# Editing an antibody against CheX

The target is the chemotaxis protein CheX from Gammaproteobacteria: MNIGPNEIGEIVASVWATMLGGELFALPGSIELEGELISGEIHMRGEDGFEGLVRIVASLPVAQAAARVMFTTDTPDDRDATDTIAELINMIGGNIKSLIAEDARLDLPKVMHGQPDTSADAAAIARADADFIAADHPFRVTLLRMR

The starting antibody Fv, numbered sequentially along each chain: VH: QVQLQESGPGLVKPSETLSLTCTVSGGSIGAIGNIWGWIRQPPGKGLEWIGSIYHDGSTYYNPSLKSRVTISVDTSKNQFSLKMNSMTAADTAVYYCARGLRMTPLYSGSKRSFLLQYWGQGTLVTVSS VL: QSALTQPPSVSGAPGQRVAISCTGSSAYIGDDNYVHWYQQLPRTAPKLLIYGNDQRASGVPDRFSGSQSGTSASLVITGLQPEDEADYFCQSSEISSDIIVFGTGTKVTVL

Co-folded model of the target and the binder:
């Protein structure tokens, strides 16, 4: 897998511009994610045992700001925010799949409030993280290769 | 949520040293990527950046103040501090601490920006004989 | 001489449009820099309003917008409200030195 934070950044910026408009900015890695969070994960499975995972962890204001645009509403509810995260991770996952495992398939995205279960992350054979700011709050995209 | 609170004396005599401390709660001062800054505002006037310290201890100062300013960090207390020597009446101001972030555009390697995201409430320091 | 110059004051009636300029040399405003804007309500700390030239901070109403062209940046308030009466500061940094600079500040008065 030859994708690092810069390549993740290009994909996320392209998805952001396409779906939401506006410029997306990078943050230094390892920024603390604090406050209320919402997360999305999408698994990729391919031939020859390839298995990958793409995750977004966002401050809730990021999801709400994106939902305002995506659903054209000033008052996004919780479903709008979760649907927005689901759509974002689906698009980001699809673009990553196209670069590293074009013949793989994506599972359905899973969205949850708070941090996801990261107990399996230590078993990953490769990891890349990228941090961003939107709506003056941070979010992180993580790519894990499990096999 | 990160919160910042300034503390220190409200009154300083001319020629003495100002010492202020900013206590950070709801986040770690040692977290990578954060910039910790001091800004002042004389009554009825504008904002003046004094200086900043990065998580790794690197410091940057306003050139007009550099000769008399020191900013330091104490990670064990989750605090950063300002010392300013040789105070005069012109240094009377509200002093703010702030947390900032370094942000870059994803496709331009030449653009850099520093955003001051969270501010303390400010503390008035009067320099009077 | 201040690195970033703003008009000392602007005024408008409720519902009107006001614009605040921020001008500097190419070392501070241009293709290599971003401008941020802060609102300072009376007796309070500054609050981030606009970042990255034109991005609204969380919770900032759509009537606030920012732009940058050449060596000038602008904050525009449409539909002016009484609660918009405040001081407004632009802020930039010098790319080569990590120096942070604020504009001279603009008082907005709602008539």
């Amino acid at each position: 897998m030859n994708i690092g934070p810069n390549e993740i950044g290009e994909i996320v910026a392209s998805v952001w511009a396409t779906m939401l408009g506006g410029e997306l900015f990078a943050l230094p890695g390892s920024i603390e994610l604090e406050g209320e969070l919402i997360s999305g994960e999408i698994h990729m499975r391919g031939e020859d045992g390839f298995e990958g995972l793409v995750r977004i962890v966002a401050s809730l204001p990021v999801a709400q700001a994106a939902a305002r645009v995506m659903f054209t509403t000033d008052t996004p509810d919780d479903r709008d925010a979760t649907d927005t995260i689901a759509e974002l991770i689906n698009m980001i996952g699809g673009n990553i799949k196209s670069l590293i495992a074009e013949d793989a398939r994506l599972d359905l995205p899973k969205v949850m409030h708070g941090q996801p279960d990261t107990s399996a992350d230590a078993a990953a054979i490769a990891r890349a993280d990228a941090d961003f700011i939107a709506a003056d709050h941070p979010f992180r995209v993580t790519l894990l290769r499990m096999r | 949520q990160v919160q910042l609170q300034e503390s220190g004396p409200g009154l300083v005599k001319p020629s003495e040293t100002l010492s202020l401390t900013c206590t950070v709660s709801g986040g770690s001062i040692g977290a990578i990527g954060n910039i910790w800054g001091w800004i002042r505002q004389p009554p009825g006037k504008g904002l003046e950046w004094i200086g900043s310290i990065y998580h790794d201890g690197s410091t940057y100062y306003n050139p007009s103040l550099k000769s008399r300013v020191t900013i330091s960090v104490d990670t064990s207390k989750n605090q950063f501090s300002l010392k300013m020597n040789s105070m005069t009446a012109a240094d009377t101001a509200v002093y703010y601490c702030a947390r900032g972030l370094r942000m870059t555009p994803l496709y331009s390697g030449s653009k850099r920006s520093f955003l001051l995201q969270y501010w303390g409430q400010g503390t008035l320091v009067t320099v009077s004989s | 001489q201040s690195a970033l110059t703003q008009p000392p004051s602007v005024s408008g009636a409720p519902g009107q449009r006001v614009a605040i300029s921020c001008t500097g040399s190419s070392a501070y405003i241009g293709d290599d820099n971003y401008v941020h804007w802060y609102q300072q309500l009376p007796r309070t700390a500054p609050k981030l309003l606009i970042y990255g030239n034109d991005q609204r901070a969380s919770g900032v109403p759509d009537r606030f917008s920012g732009s940058q062209s050449g060596t000038s940046a602008s904050l525009v308030i449409t539909g002016l409200q009484p609660e918009d009466e405040a001081d407004y500061f632009c802020q930039s940094s010098e790319i080569s030195s990590d120096i942070i600079v604020f504009g001279t500040g603009t008082k907005v008065t709602v008539l």

Every structure here, and every gain, loss or tie, is a computed estimate rather than a measurement.

## Round 1. What do heavy-chain Pro105Ile and light-chain Tyr51Arg do?

By the model, the variant is far less likely to bind than the parent sequence, the best design so far. Framework Tyr51 lies against target Phe25, Ala135 and Asp136 and hydrogen-bonds to the backbone of the latter two, while Pro105 in CDR-H3 only grazes the target. The variant has no reliable placement. Losing either the aromatic ring or proline's rigidity could explain that.

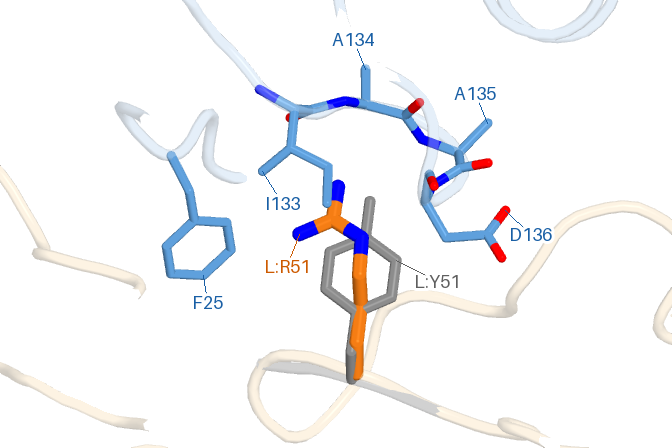
Light-chain Tyr51Arg overlaid on the earlier pose near target Phe25, Ala135 and Asp136, with the old side chain gray, the new one orange and the target blue. Here and below, any dashes link polar atoms that lie close in one sampled model; only those that persist from model to model count as bonds in the text.

## Round 2. How do heavy-chain Leu106Arg and light-chain Gln55Met fare?

The model makes binding less likely. Leu106 in CDR-H3 nestles among target Ala13, Leu24, Ala26 and Phe132, whereas Gln55 in CDR-L2 merely brushes the surface. A charge probably suits that greasy patch poorly, but the variant's position is uncertain and either edit could contribute.

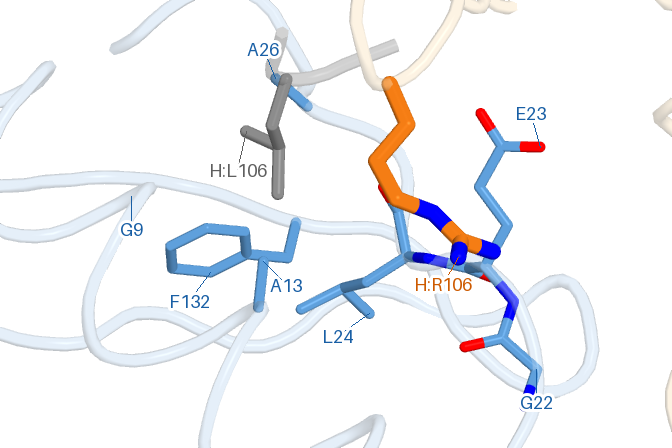
Heavy-chain Leu106Arg overlaid on the earlier pose near target Ala13, Leu24 and Phe132.

## Round 3. What about heavy-chain Tyr107Trp with light-chain Ala57Phe?

Predicted binding becomes much less likely. Tyr107 in CDR-H3 rests on the target helix at Glu10 and Ala13, and Ala57 in CDR-L2 sits against target Asp136. Both replacements are larger, so crowding may be why no convincing complex emerges.

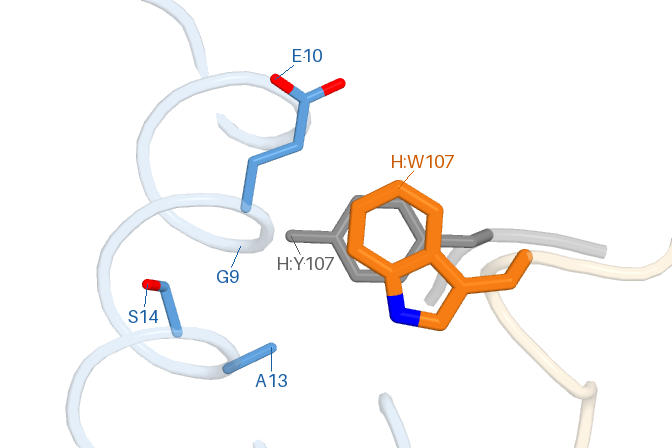
Heavy-chain Tyr107Trp overlaid on the earlier pose near target Glu10 and Ala13.

## Round 4. What follows from heavy-chain Leu101Glu and Thr104Tyr?

This pair is far less likely to bind, by the model, and cannot be placed with confidence. In the parent's CDR-H3, Leu101 skims target Leu27, Ile31 and Ile133, and Thr104 makes a backbone-to-backbone hydrogen bond with target Ala26. Glutamate may be unwelcome among those nonpolar residues, or tyrosine's bulk may disturb the backbone pairing.

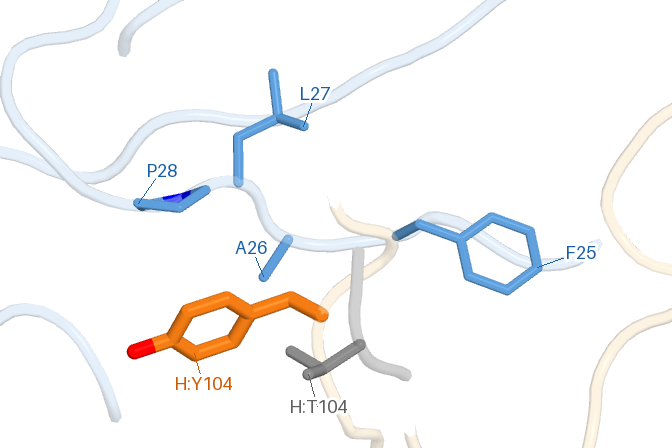
Heavy-chain Thr104Tyr overlaid on the earlier pose near target Ala26 and Pro28.

## Round 5. What does heavy-chain Ile32Arg do?

The modelled chance of binding drops sharply. Ile32 in CDR-H1 leans on target Ser30, and with arginine there the complex is no longer well defined. That modest contact does not explain so large a loss.

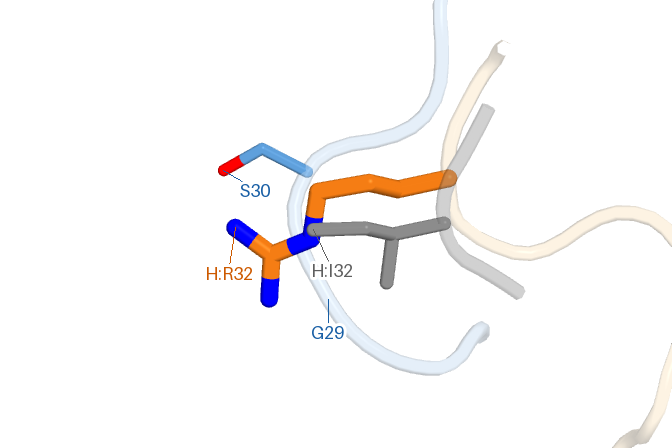
Heavy-chain Ile32Arg near target Gly29 and Ser30.

## Round 6. Where do heavy-chain Met103Asp and Tyr118Thr lead?

They give a design the model finds much less likely to bind, with no dependable pose. In CDR-H3, Met103 covers target Phe25 and Ile133, while Tyr118 just reaches target His137. Putting a short, charged aspartate on a hydrophobic strand surface seems the costlier edit, though it is not tested alone.

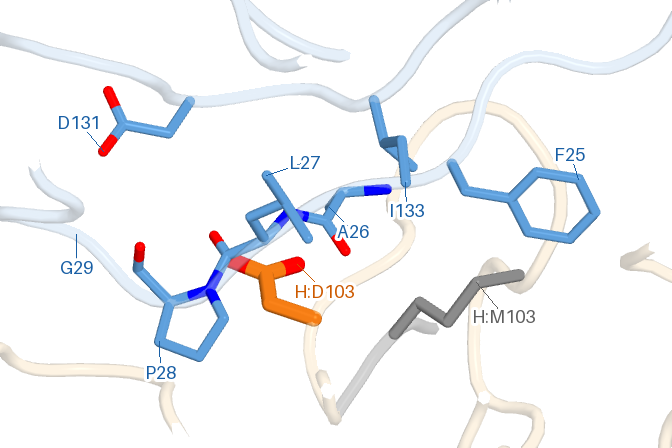
Heavy-chain Met103Asp overlaid on the earlier pose near target Phe25 and Ile133.

## Round 7. What happens with light-chain Gly52Leu?

Binding is far less likely, according to the model. Gly52 in CDR-L2 has only a glancing contact with target Phe25, yet leucine leaves the binding geometry unresolved. Perhaps there is no room for its side chain, or the loop needs glycine's backbone freedom.

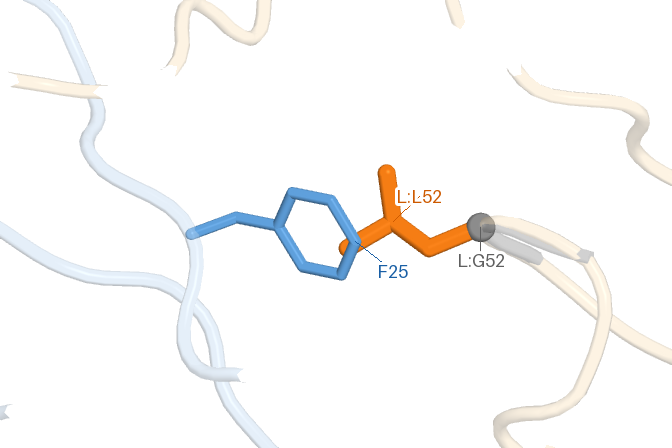
Light-chain Gly52Leu overlaid on the earlier pose near target Phe25.

## Round 8. How does heavy-chain Arg112Tyr fare?

By the model, this variant is more likely to bind, and it becomes the parent sequence. Neither residue at this CDR-H3 position keeps in touch with the target. Elsewhere, light-chain Ser58 gains a contact with target Ala135. The benefit may be indirect, through loop shape, but the contacts do not establish that.

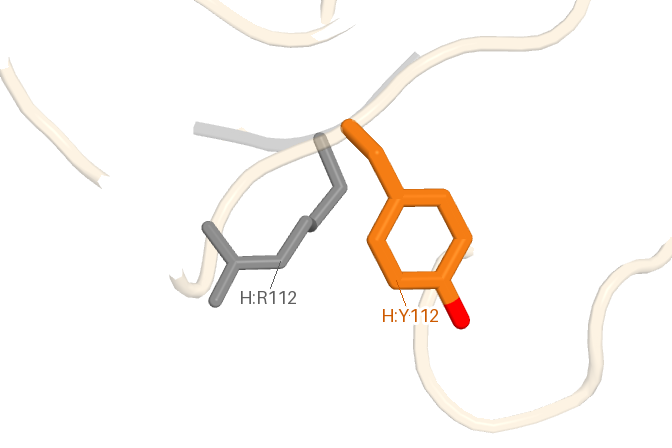
Heavy-chain Arg112Tyr, with no target residue near enough to draw.

## Round 9. What if heavy-chain Ile32Arg comes with heavy-chain Gln117Asn?

The predicted likelihood of binding rises, and both edits are carried forward. In this parent, Ile32 only skims target Gly29 to Ile31. Arg32 lies against target Ser30 and Glu32, hydrogen-bonds to the Ser30 backbone, and uses its own backbone to bond with Glu32. In CDR-H3, the shorter Asn117 keeps glutamine's hydrogen bond to the target Asp136 backbone and also nestles against that residue.

Heavy-chain Ser28 switches its hydrogen bond from target Glu32 to Glu34, while heavy-chain Leu101 and Arg102 settle against target Ile133 and Pro28, respectively. The contrast with round 5 suggests that arginine's effect depends on context, which now includes Tyr112 and Asn117.

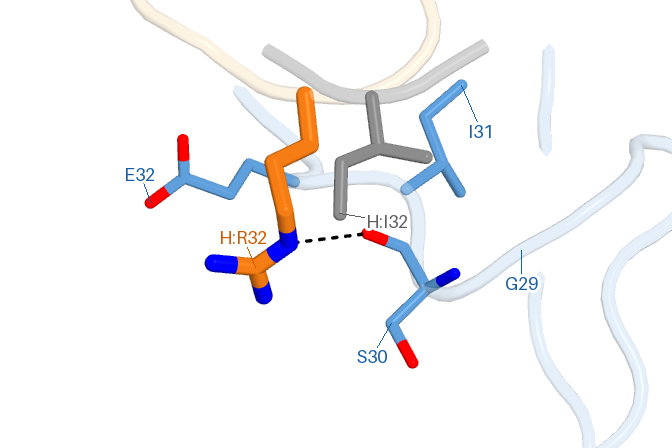
Heavy-chain Ile32Arg near target Ser30, Ile31 and Glu32.

## Round 10. What does heavy-chain Leu106Arg do by itself?

It makes binding far less likely in the model. Leucine's contacts with target Ala13, Leu24, Phe25, Ala26 and Phe132 vanish, and the antibody shifts to another pose, where arginine only grazes target Glu87 and Leu108. This isolated edit supports the inference that the patch needs a nonpolar partner.

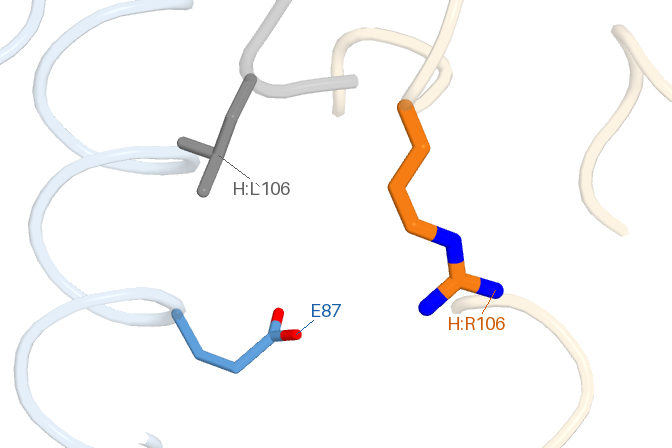
Heavy-chain Leu106Arg near target Glu87, with the old binder overlaid on the new pose.

## Round 11. And heavy-chain Ala31Met with heavy-chain Leu106Pro?

The model rates this pair much less likely to bind. The pose changes: CDR-H1 residue 31 trades target Glu32 for Glu10, and Pro106 holds no lasting contact. Proline is nonpolar but lacks leucine's reach and constrains the backbone, although methionine may share the blame.

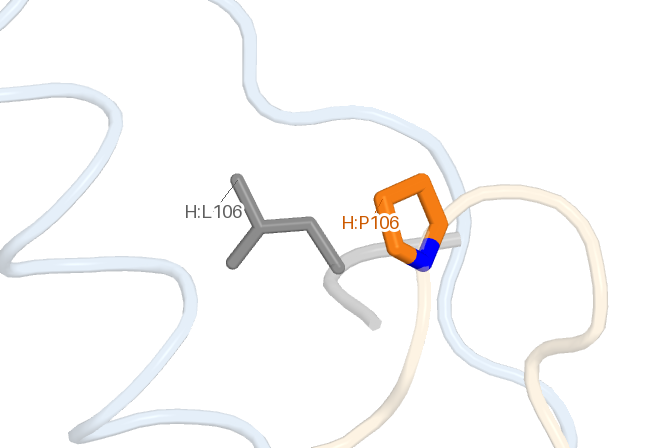
Heavy-chain Leu106Pro with the old binder overlaid on the new pose and no target residue near enough to draw.

## Round 12. What comes of heavy-chain Gly30Tyr and Arg32Glu?

The variant is about as likely to bind, by the model, so the parent sequence stays. Tyr30 loses glycine's faint touch on target Glu32. Heavy-chain Glu32 still meets target Ser30 but gives up arginine's hydrogen bonds, and the Leu101 and Arg102 contacts from round 9 fade.

In exchange, heavy-chain Val2 touches target Glu34, heavy-chain Arg99 forms a salt bridge with it, and heavy-chain Ser28 returns to target Glu32. These gains may offset the losses.

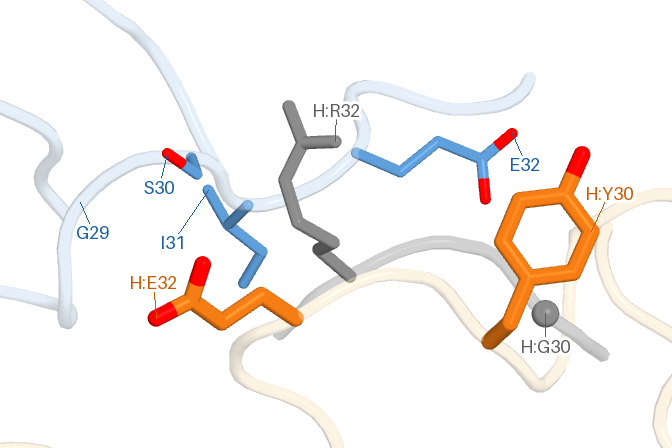
Heavy-chain Arg32Glu and Gly30Tyr with target Ser30, Ile31 and Glu32.

## Round 13. How do heavy-chain Arg102Leu and Pro105Val fare?

The computed prospect of binding falls steeply, and no trustworthy pose remains. Arg102 rests on target Pro28, while Pro105 lightly meets target Phe25 and Ala26. As in round 1, removing proline may loosen CDR-H3, but both rounds include a second edit.

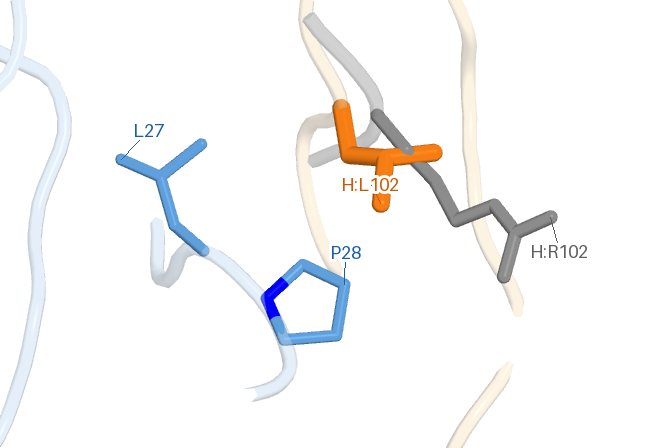
Heavy-chain Arg102Leu overlaid on the earlier pose near target Leu27 and Pro28.

## Round 14. What is the effect of light-chain Ala57Tyr?

This design is far less likely to bind, by the model, which cannot settle where it sits. Alanine's methyl group fits against target Asp136. Together with the phenylalanine in round 3, the result suggests too little space for an aromatic ring.

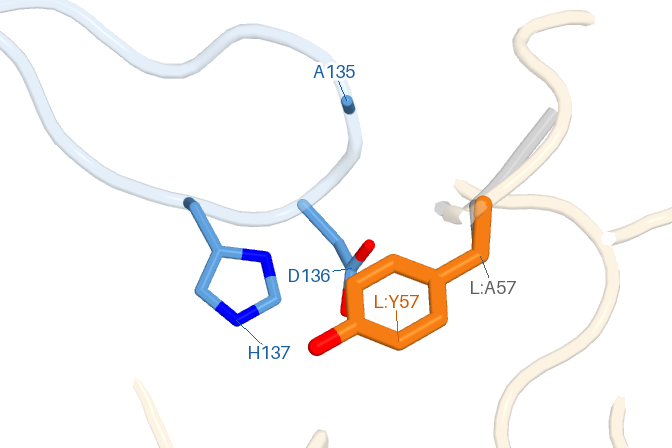
Light-chain Ala57Tyr overlaid on the earlier pose near target Ala135, Asp136 and His137.

## Round 15. What do heavy-chain Asn34Tyr and light-chain Arg56Asn bring?

Binding becomes far more likely in the model, and this is the new parent sequence. Asn34 in CDR-H1 makes no persistent contact, but tyrosine reaches target Ile31 and hydrogen-bonds to the target Glu32 backbone. CDR-L2 residue 56 only brushes target Ala135 before and after.

Elsewhere on the heavy chain, Ala31 touches target Glu34, Arg99 forms a salt bridge with it, and Asn117 adds a hydrogen bond to target Asp136. Arg32 loses its bond to the target Ser30 backbone. Tyrosine's ring and hydroxyl plausibly suit this partly nonpolar loop, but neither edit is tested alone.

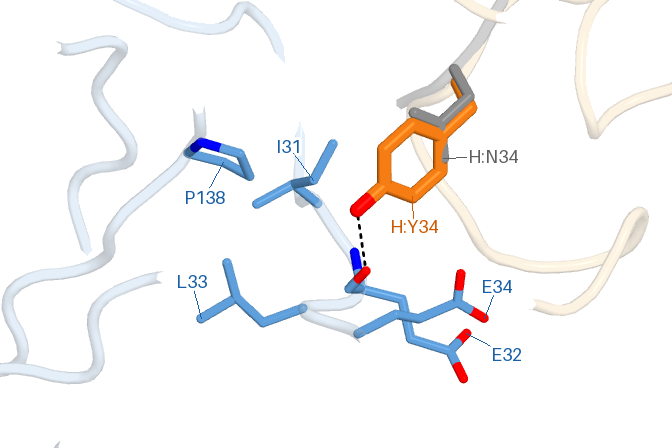
Heavy-chain Asn34Tyr near target Ile31, Glu32 and Glu34.

## Round 16. What happens with heavy-chain Arg32Val?

The modelled likelihood of binding is essentially unchanged, and arginine stays. Valine rests against target Glu32 instead of Ser30 but keeps the same backbone hydrogen bonds to Glu32. In this parent, the backbone appears to matter more than the charge.

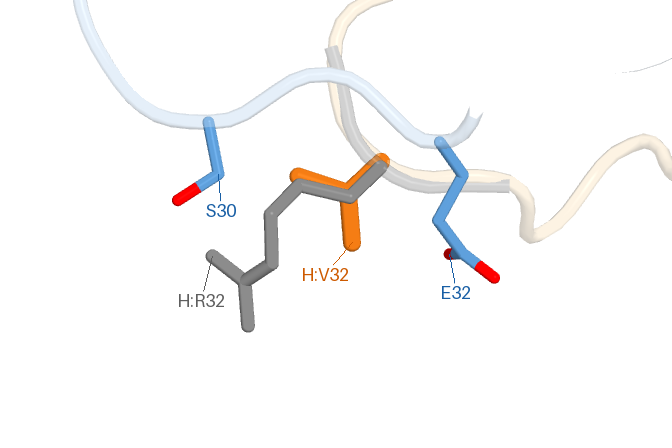
Heavy-chain Arg32Val near target Ser30 and Glu32.

## What does CheX want from a binder?

The best design comes from round 15 and carries heavy-chain Ile32Arg, Asn34Tyr, Arg112Tyr and Gln117Asn with light-chain Arg56Asn. By the model, it is far more likely to bind than the starting antibody, and its interface is confidently predicted.

Its sequence is: VH: QVQLQESGPGLVKPSETLSLTCTVSGGSIGARGYIWGWIRQPPGKGLEWIGSIYHDGSTYYNPSLKSRVTISVDTSKNQFSLKMNSMTAADTAVYYCARGLRMTPLYSGSKYSFLLNYWGQGTLVTVSS VL: QSALTQPPSVSGAPGQRVAISCTGSSAYIGDDNYVHWYQQLPRTAPKLLIYGNDQNASGVPDRFSGSQSGTSASLVITGLQPEDEADYFCQSSEISSDIIVFGTGTKVTVL

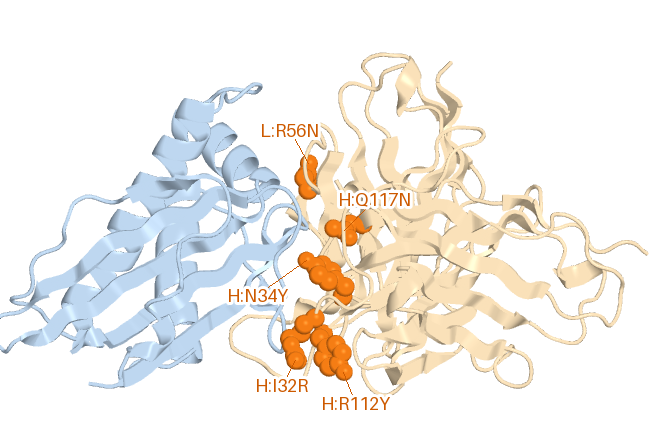
The final complex, with the target pale blue, the binder pale orange and side chains that differ from the start as orange spheres.

The predictions favor a nonpolar CDR-H3 core, with Leu106 against target Ala13, Leu24 and Phe132, Met103 over target Phe25 and Ile133, and the Thr104 backbone paired with target Ala26. Along the target loop from Ser30 to Glu34, they favor heavy-chain backbone hydrogen bonds, an aromatic hydrogen-bonding residue such as Tyr34, and positive Arg99 opposite target Glu34. The side chain at heavy-chain 32 can vary, depending on context. Around target Ala135 and Asp136, they favor hydrogen-bond partners in heavy-chain Asn117 and light-chain Tyr51 and Ser58.

They also favor keeping light-chain 52 and 57 small and retaining heavy-chain Tyr112, despite its lack of direct contact. They weigh against arginine at heavy-chain 106 and, more tentatively because those edits come in pairs, against acidic residues at heavy-chain 101 and 103, proline at 106, or replacing Pro105.